# Side-chain swaps in a thioredoxin minibinder

The target is thioredoxin from Hyphomicrobiales, a small redox protein. Its binding site combines exposed loops with neighbouring stretches of helix, and a 69-residue minibinder meets it with two helices. All structures and outcomes here are computed, and nothing about binding has been measured.

Target sequence: MGFPVQPATHERFFIMATIKATDASFEADVLKAGEPVVVDFWAEWCGPCKMIGPALEEISTELAGKVKVVKVNVDENPATAAQFGIRSIPTLLLFKDGKLAGQKVGAAPKSDLSRWISGSV

Starting binder: QIKTKRERLVDIVSEMEQEATQEYNARRDYILANPGDDPEEELQAAFRDLMETKRRLQRLRARIEKKYA

Predicted complex (target, then binder):
């Protein structure tokens, strides 16, 4: 007898594609990660942030195993945004071995985002 | 309980940080409820003002910690 796995399995893969980080979890999720991490700073009020969200989900899947994509909501986690001097959103930060290695400010098409991420990892 | 001068000054900075966040939350909520022609730019400006204030307060805290270390 099989399980009705399709809806739960797809939800679990979708949830695992990008990771939500908080002020409390940022060190573990990003700074101490064993792989390159792209951090997306966003907020619900930011239309351009929400427009690039699907692109980042696709990129996270396409580059699985090469990069980890993490999202930080700045209204829920203001300390992390302040810590890294974020002045506008969306802003993407790239971390390698816990060190800031790149920054991309503003929204961009998926192809630009993918090229930037792939070229930086 | 008796606080050191360093502790009193750090407490003041923490209160200023809380106040700045509360002011941003109020501005954000007001803009969302009363959108003008470009609410996105107004929200970005409010966010930028908050981040600038928090950066100034972070620097002030560092100076206090250094002076009274």
């Amino acid at each position: 007898m099989g399980f009705p796995v399709q809806p739960a399995t797809h939800e679990r893969f979708f949830i695992m594609a990008t990771i939500k980080a908080t002020d409390a979890s940022f060190e573990a999720d990003v700074l101490k990660a064993g792989e390159p991490v792209v951090v997306d700073f966003w907020a619900e009020w930011c239309g351009p942030c929400k427009m690039i969200g699907p692109a980042l989900e696709e990129i996270s899947t396409e580059l699985a195993g090469k990069v980890k994509v993490v999202k930080v909501n700045v209204d829920e986690n203001p300390a992390t945004a302040a810590q890294f001097g974020i002045r506008s959103i969306p802003t993407l930060l790239l971390f390698k071995d816990g060190k800031l290695a790149g920054q991309k400010v503003g929204a961009a098409p998926k192809s630009d985002l993918s090229r930037w991420i792939s070229g930086s990892v | 309980q008796i606080k050191t001068k360093r502790e009193r000054l750090v407490d003041i900075v923490s209160e200023m940080e809380q106040e700045a966040t509360q002011e941003y939350n109020a501005r954000r909520d007001y803009i969302l409820a009363n959108p003008g022609d470009d609410p996105e730019e107004e929200l970005q400006a409010a966010f930028r003002d908050l981040m600038e204030t928090k950066r100034r307060l972070q620097r002030l805290r560092a100076r206090i910690e250094k002076k009274y270390a």

Every swap is in the binder. Each mutant is compared with the parent sequence, meaning the best design so far.

## The middle of the interface and its flanks

Problem: Binder Met51, on helix 2, rests against target Ala81 and Ala82. What does p.Met51Val do?

Solution: Predicted binding is far weaker, and the mutant has no reliable placement on the target. Short, branched valine probably cannot reach the surface that methionine covers.

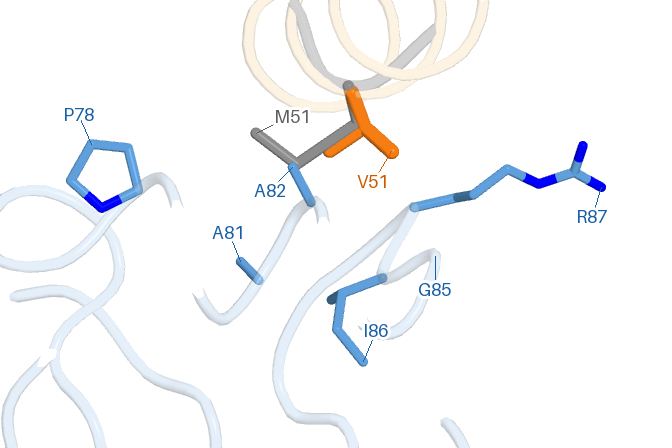
The p.Met51Val swap is overlaid on the parent pose, with the old side chain gray, the new one orange and target residues, including Ala81 and Ala82, blue. These views use one predicted model apiece and draw its polar contacts as dashes; the text follows the consensus of the predictions, so the two can differ.

Problem: Binder Arg28, on helix 1, lies against target Trp45 and forms a salt bridge with target Asp75. How does p.Arg28Trp fare?

Solution: It brings a large predicted loss, and the pose becomes uncertain. Tryptophan offers a broad surface but no positive charge, so the missing salt bridge is a likely cause.

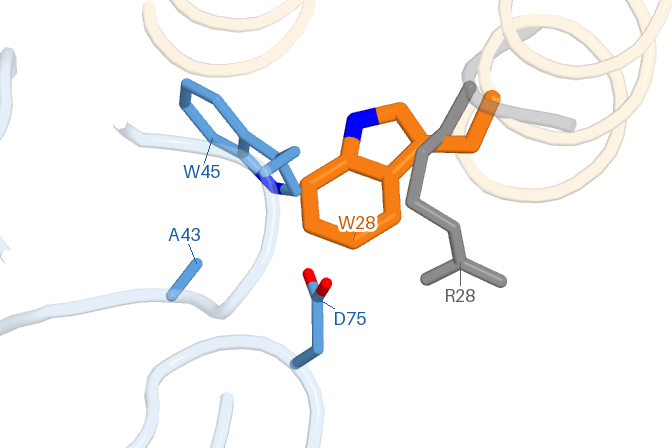
The p.Arg28Trp swap is overlaid on the parent pose beside target Trp45 and Asp75.

Problem: On helix 2, binder Gln44 touches target Trp45 and hydrogen-bonds to the Ile89 backbone, while binder Gln58 grazes target Ala82 and Gln83. What follows from p.Gln44Phe with p.Gln58Tyr?

Solution: The pair is expected to reduce affinity greatly, and no dependable pose emerges. Phenylalanine cannot make glutamine's hydrogen bond, though either new ring could be responsible.

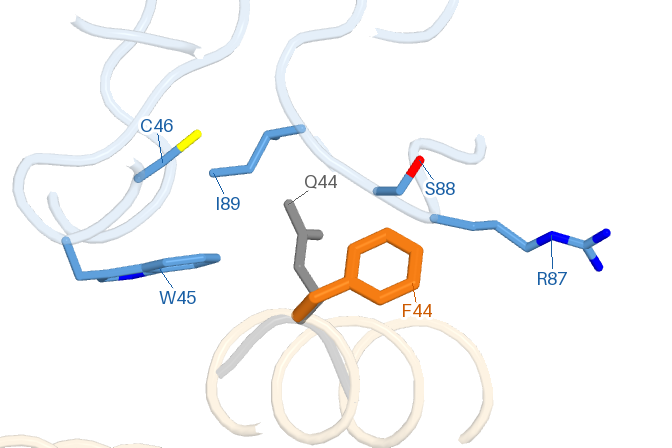
The p.Gln44Phe swap is overlaid on the parent pose near target Trp45 and Ile89.

Problem: Binder Arg55 sits near target Arg87, while binder Arg59, further along helix 2, has no steady contact. How does p.Arg55Gln with p.Arg59Lys compare?

Solution: Predicted binding is stronger, and this mutant becomes the parent sequence. Gln55 brushes target Ala82 and Gly85, and Lys59 makes no lasting contact. Elsewhere, binder Glu40 now touches target Cys46, and binder Gln58 rests on target Ala82 and hydrogen-bonds to the Ala79 backbone. Relief of repulsion between the arginines is plausible, but neither swap is tested alone.

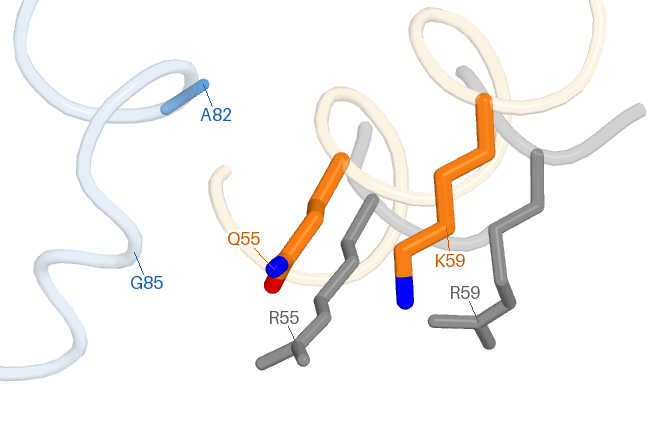
The p.Arg55Gln and p.Arg59Lys swaps appear with target Ala82 and Gly85.

## Around the target's tryptophan loop

Problem: Binder Tyr24, on helix 1, hydrogen-bonds to target Trp45 and Asp75. Binder Phe47, on helix 2, nestles among target Trp45, Val74 and the loop from Ile86 to Ile89. What happens with p.Tyr24Val and p.Phe47Val?

Solution: The mutant is far inferior by the score and cannot be placed with confidence. Valine has neither tyrosine's hydroxyl nor phenylalanine's bulk, so both swaps may contribute.

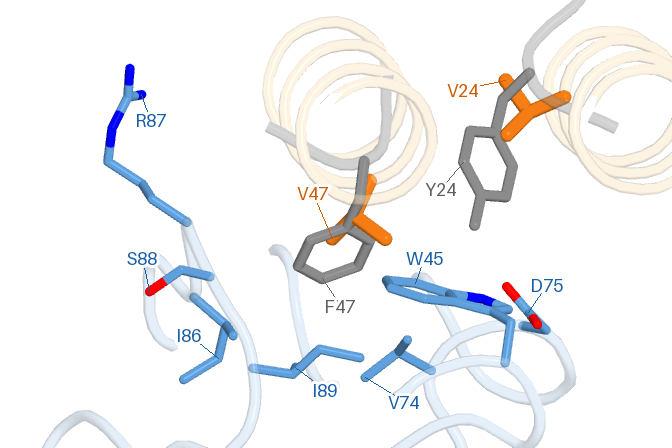
The p.Tyr24Val and p.Phe47Val swaps are shown with target Trp45, Val74, Asp75 and Ile89.

Problem: Binder Arg28 pairs with target Asp75, and binder Arg48 leans on target Arg87 despite their like charges. What is the effect of p.Arg28Phe with p.Arg48Pro?

Solution: The swaps are predicted to diminish binding sharply, leaving the pose unresolved. Phenylalanine cannot keep the salt bridge, and proline may distort helix 2.

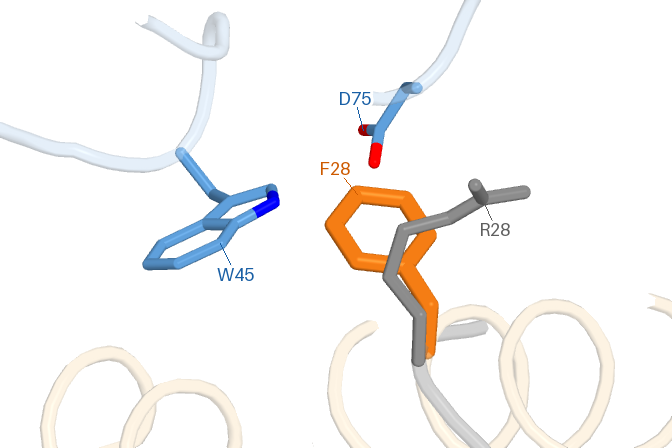
The p.Arg28Phe swap is overlaid on the parent pose by target Trp45 and Asp75.

Problem: Binder Met51 now contacts target Pro78, Ala81, Ala82 and Ile86, while binder Arg28 meets target Trp45 and Asp75. How does p.Arg28Val with p.Met51Ile fare?

Solution: Predicted binding is much weaker, with no trustworthy pose. The charge at position 28 is gone, and isoleucine, although hydrophobic, may fit less well than flexible methionine.

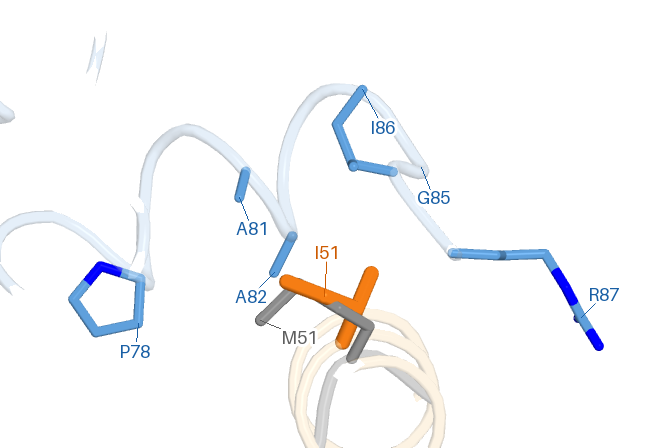
The p.Met51Ile swap is overlaid on the parent pose among target Pro78, Ala81, Ala82 and Ile86.

Problem: Binder Glu7, on helix 1, has no steady contact. Binder Glu40, on helix 2, touches target Trp45, Cys46 and Pro48 and hydrogen-bonds to the Gly47 backbone. What do p.Glu7Asp and p.Glu40Gln do?

Solution: They are expected to enhance affinity, and both enter the parent sequence. Gln40 hydrogen-bonds to the backbones of target Trp45 and Gly47, while Asp7 still lacks a partner. An amide can both donate and accept hydrogen bonds, which may suit this loop, though the pairing leaves the credit unsettled.

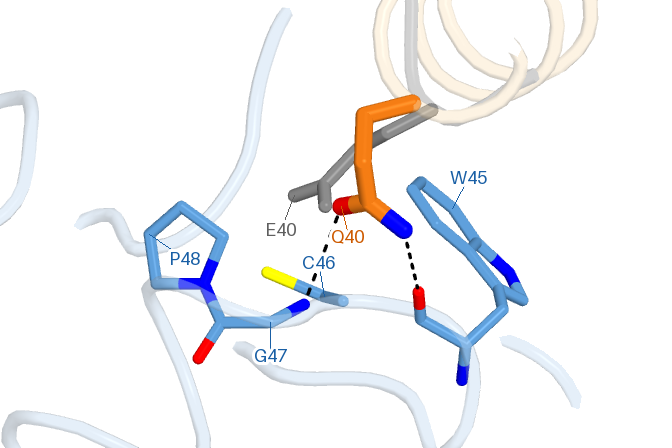
The p.Glu40Gln swap is shown beside target Trp45, Cys46, Gly47 and Pro48.

## Along helix 2

Problem: Binder Phe47 sits between target Trp45, Val74 and the Ile86 to Ile89 loop, and binder Glu52 skims target Arg87. What comes of p.Phe47His with p.Glu52Asp?

Solution: The predicted loss is large, and the placement is uncertain. Smaller, more polar histidine probably suits this largely hydrophobic patch poorly, and aspartate may also weaken the helix.

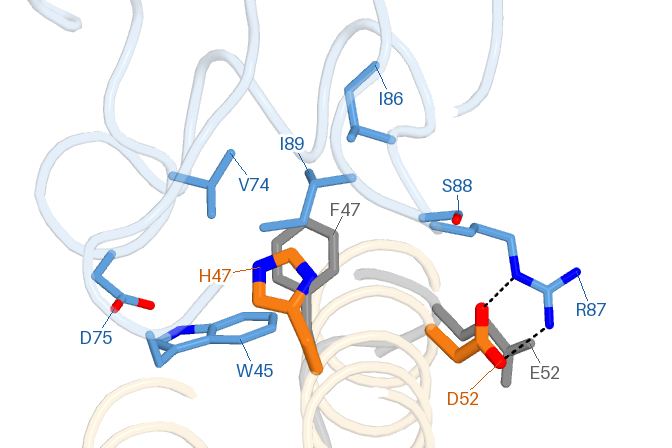
The p.Phe47His and p.Glu52Asp swaps appear with target Trp45, Val74, Ile86 and Arg87.

Problem: Binder Leu43 lies against target Trp45. Binder Gln58 touches target Ala82 and hydrogen-bonds to the Ala79 and Gln83 backbones. How does p.Leu43Glu with p.Gln58Tyr rank?

Solution: It is far inferior by the score and yields no reliable pose. A charge against the tryptophan could be costly, as could losing the amide that bonds to the target helix.

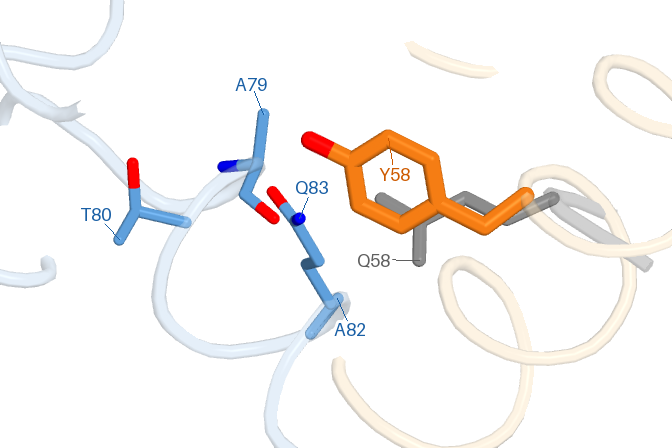
The p.Gln58Tyr swap is shown with target Ala79, Ala82 and Gln83.

Problem: Binder Leu50 only grazes target Pro78, while binder Met51 covers target Pro78, Ala81, Ala82 and Ile86. What about p.Leu50Tyr with p.Met51Arg?

Solution: Affinity is expected to fall steeply, and the binder's position is unresolved. Arginine would bring charge to a nonpolar patch near target Arg87, although tyrosine's bulk may matter too.

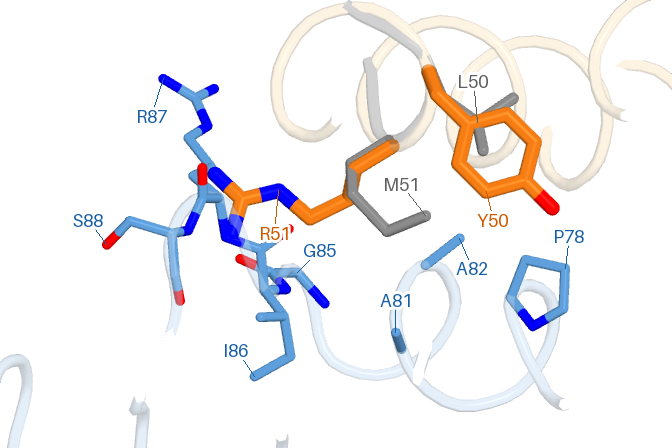
The p.Leu50Tyr and p.Met51Arg swaps are overlaid on the parent pose near target Pro78, Ala82 and Arg87.

Problem: Binder Gln44 meets target Trp45 and bonds to the Ile89 backbone, while binder Leu32, on helix 1, brushes that tryptophan. What do p.Leu32Phe and p.Gln44Val do?

Solution: Predicted binding is far weaker, without a dependable pose. Like phenylalanine, valine at position 44 cannot form the side-chain hydrogen bond. This suggests the bond matters, though neither replacement is tested alone.

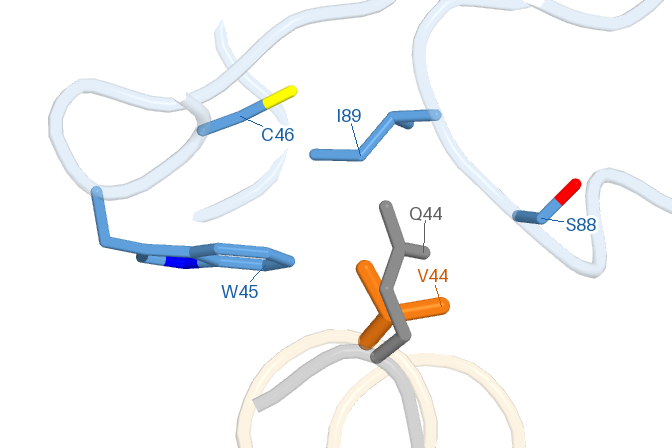
The p.Gln44Val swap is overlaid on the parent pose beside target Trp45, Ser88 and Ile89.

## The edges of the site

Problem: Binder Gln40 bonds to the backbones of target Trp45 and Gly47, and binder Gln55 lightly touches target Ala82 and Gly85. How does p.Gln40Thr with p.Gln55Val compare?

Solution: The pair is predicted to diminish binding. Thr40 only grazes target Trp45, Val55 skims target Ala82, and binder Gln58 loses its bonds to the target backbone. Threonine may be too short to bond to the loop, though valine could share the blame.

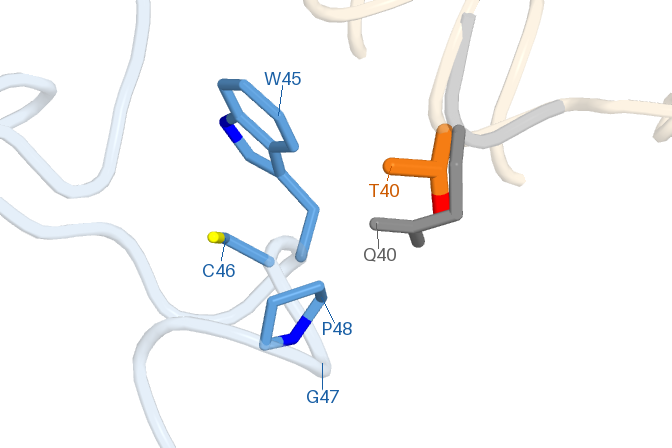
The p.Gln40Thr swap appears with target Trp45 and Gly47.

Problem: Binder Tyr24 hydrogen-bonds to target Trp45 and Asp75, while binder Asn25 has no steady partner. What follows from p.Tyr24Phe with p.Asn25Tyr?

Solution: The mutant is inferior by the score. Phe24 rests on target Trp45 without the hydrogen bonds, and Tyr25 bonds to the target Asp75 backbone. Binder Met51 loses contact with target Pro78, and binder Gln58 loses its backbone partners. The new bond apparently does not offset these losses.

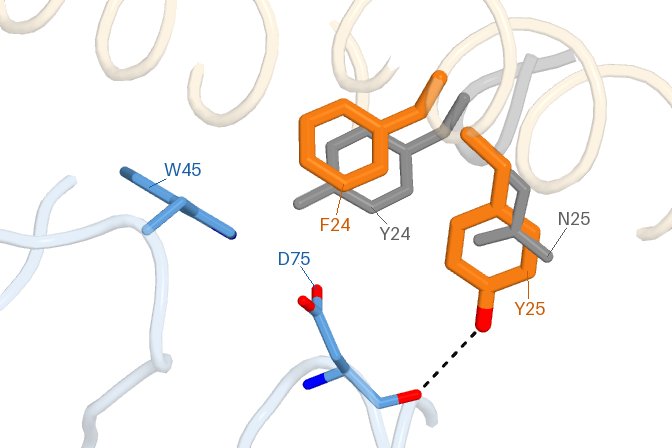
The p.Tyr24Phe and p.Asn25Tyr swaps are shown with target Trp45 and Asp75.

Problem: Binder Lys54, on helix 2, lies against target Pro78. What does p.Lys54Leu do?

Solution: It is predicted to boost binding and joins the parent sequence. Leu54 contacts both target Pro78 and Ala82, although binder Tyr24 no longer packs against target Asp75. Leucine probably matches this nonpolar helical surface better than charged lysine does.

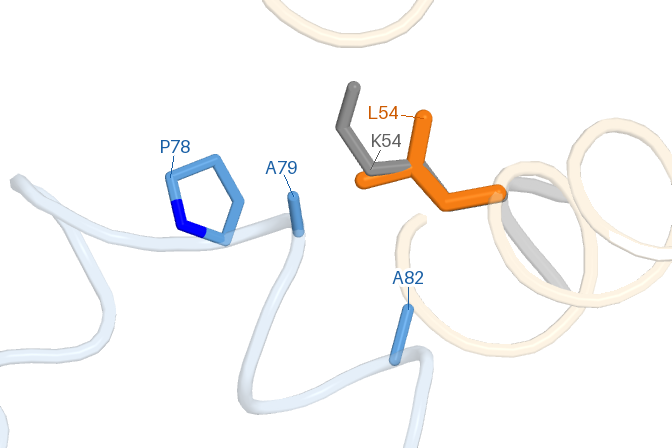
The p.Lys54Leu swap appears beside target Pro78, Ala79 and Ala82.

## The tryptophan and aspartate patch

Problem: Binder Arg28 contacts target Trp45 and Asp75, and binder Glu52 now rests on target Arg87. How does p.Arg28Thr with p.Glu52Asp fare?

Solution: There is a large predicted loss, and no clear pose. Removal of the salt bridge to Asp75 is again a likely cause, though the shorter side chain at position 52 may contribute.

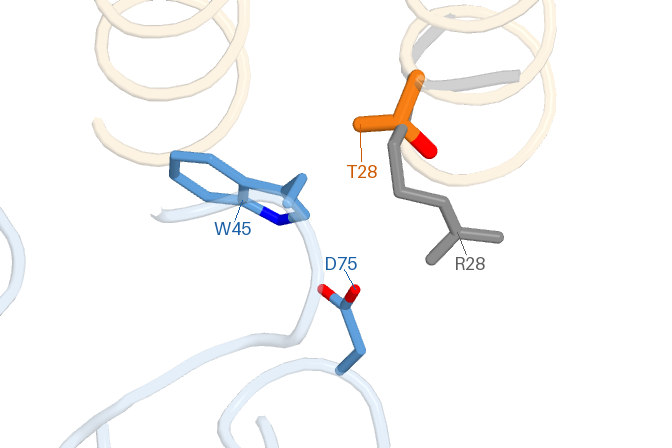
The p.Arg28Thr swap is overlaid on the parent pose near target Trp45 and Asp75.

Problem: Binder Arg28 touches target Trp45 and pairs with Asp75, while binder Leu32, a helical turn away, skims the tryptophan. What is the effect of p.Arg28Leu with p.Leu32Arg?

Solution: The swaps are expected to reduce affinity greatly. Leu28 makes only glancing contact with target Trp45 and Asp75, and Arg32 merely brushes Trp45. Binder Arg48 and Met51 stop packing against target Arg87, and binder Gln55 loses a bond to the target Ala82 backbone. The relocated arginine apparently cannot replace the salt bridge.

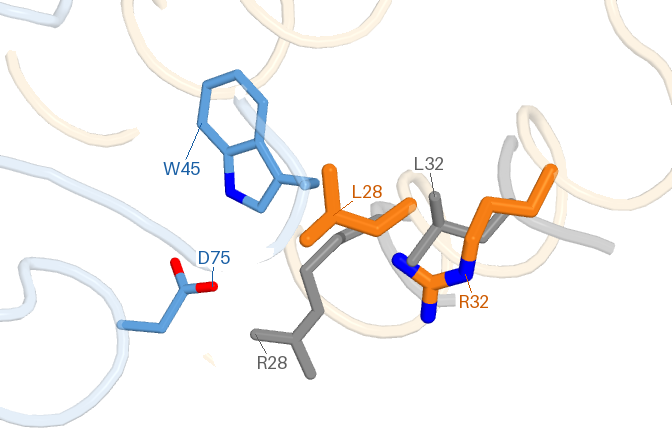
The p.Arg28Leu and p.Leu32Arg swaps appear with target Trp45 and Asp75.

Problem: Binder Leu43 and Phe47 both touch target Trp45, and the phenylalanine also reaches target Val74 and Ile86 to Ile89. What happens with p.Leu43Met and p.Phe47Ser?

Solution: Predicted binding is much weaker. Met43 has no steady contact, and Ser47 touches only target Trp45. Binder Arg28 stops packing against target Trp45 and Asp75, and binder Gln40 loses its bond to the Trp45 backbone. Removing the ring may loosen the surrounding interface, though the swaps cannot be separated.

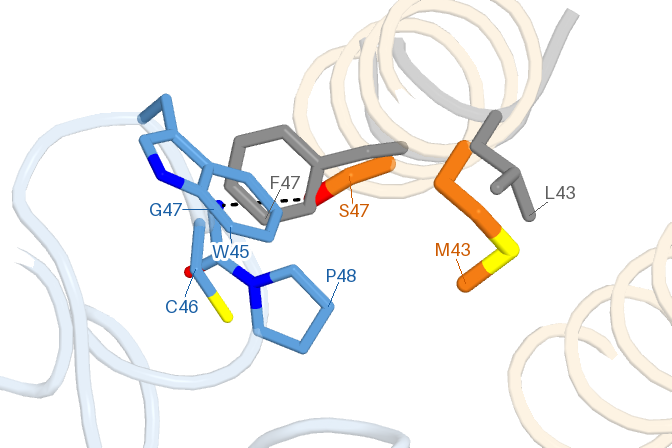
The p.Leu43Met and p.Phe47Ser swaps are shown near target Trp45 to Pro48, with the parent overlaid on the mutant's pose.

## The whole interface

The best design in the series carries p.Glu7Asp, p.Glu40Gln, p.Lys54Leu, p.Arg55Gln and p.Arg59Lys. It is far superior to the start by the score, and its interface is predicted with confidence.

Final binder: QIKTKRDRLVDIVSEMEQEATQEYNARRDYILANPGDDPQEELQAAFRDLMETLQRLQKLRARIEKKYA

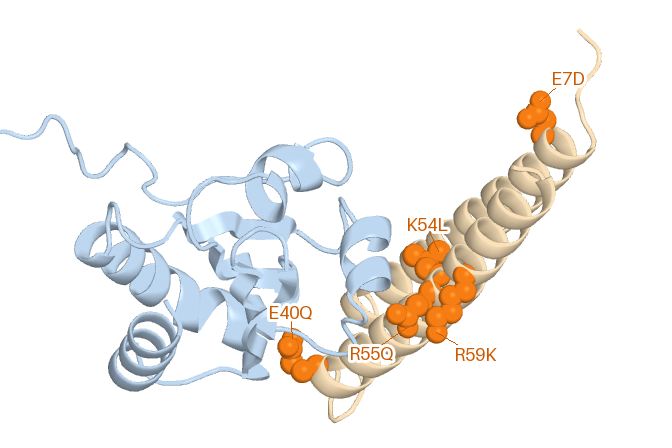
The final complex shows the target in pale blue and the binder in pale orange, with side chains that differ from the start as orange spheres.

The predictions favor a hydrophobic centre on the binder: Phe47 between the target loops, Leu43 on target Trp45, and flexible Met51 with nonpolar Leu54 against target Pro78 and Ala82. Beside it, they favor long, positive Arg28 and hydroxyl-bearing Tyr24 facing target Trp45 and Asp75. Glutamines at binder positions 40, 44, 55 and 58 supply neutral amides that hydrogen-bond to the target backbone. Single swaps support the choices at positions 28, 51 and 54, while the rest depend on paired swaps and modelled contacts.

The same predictions argue against removing the charge at binder position 28, shrinking the ring at 47, shortening or charging the side chain at 51, and trading the glutamines for rings or short, branched residues. More tentatively, they disfavor a charge at 43, proline within helix 2, and a positive residue at 55 beside target Arg87.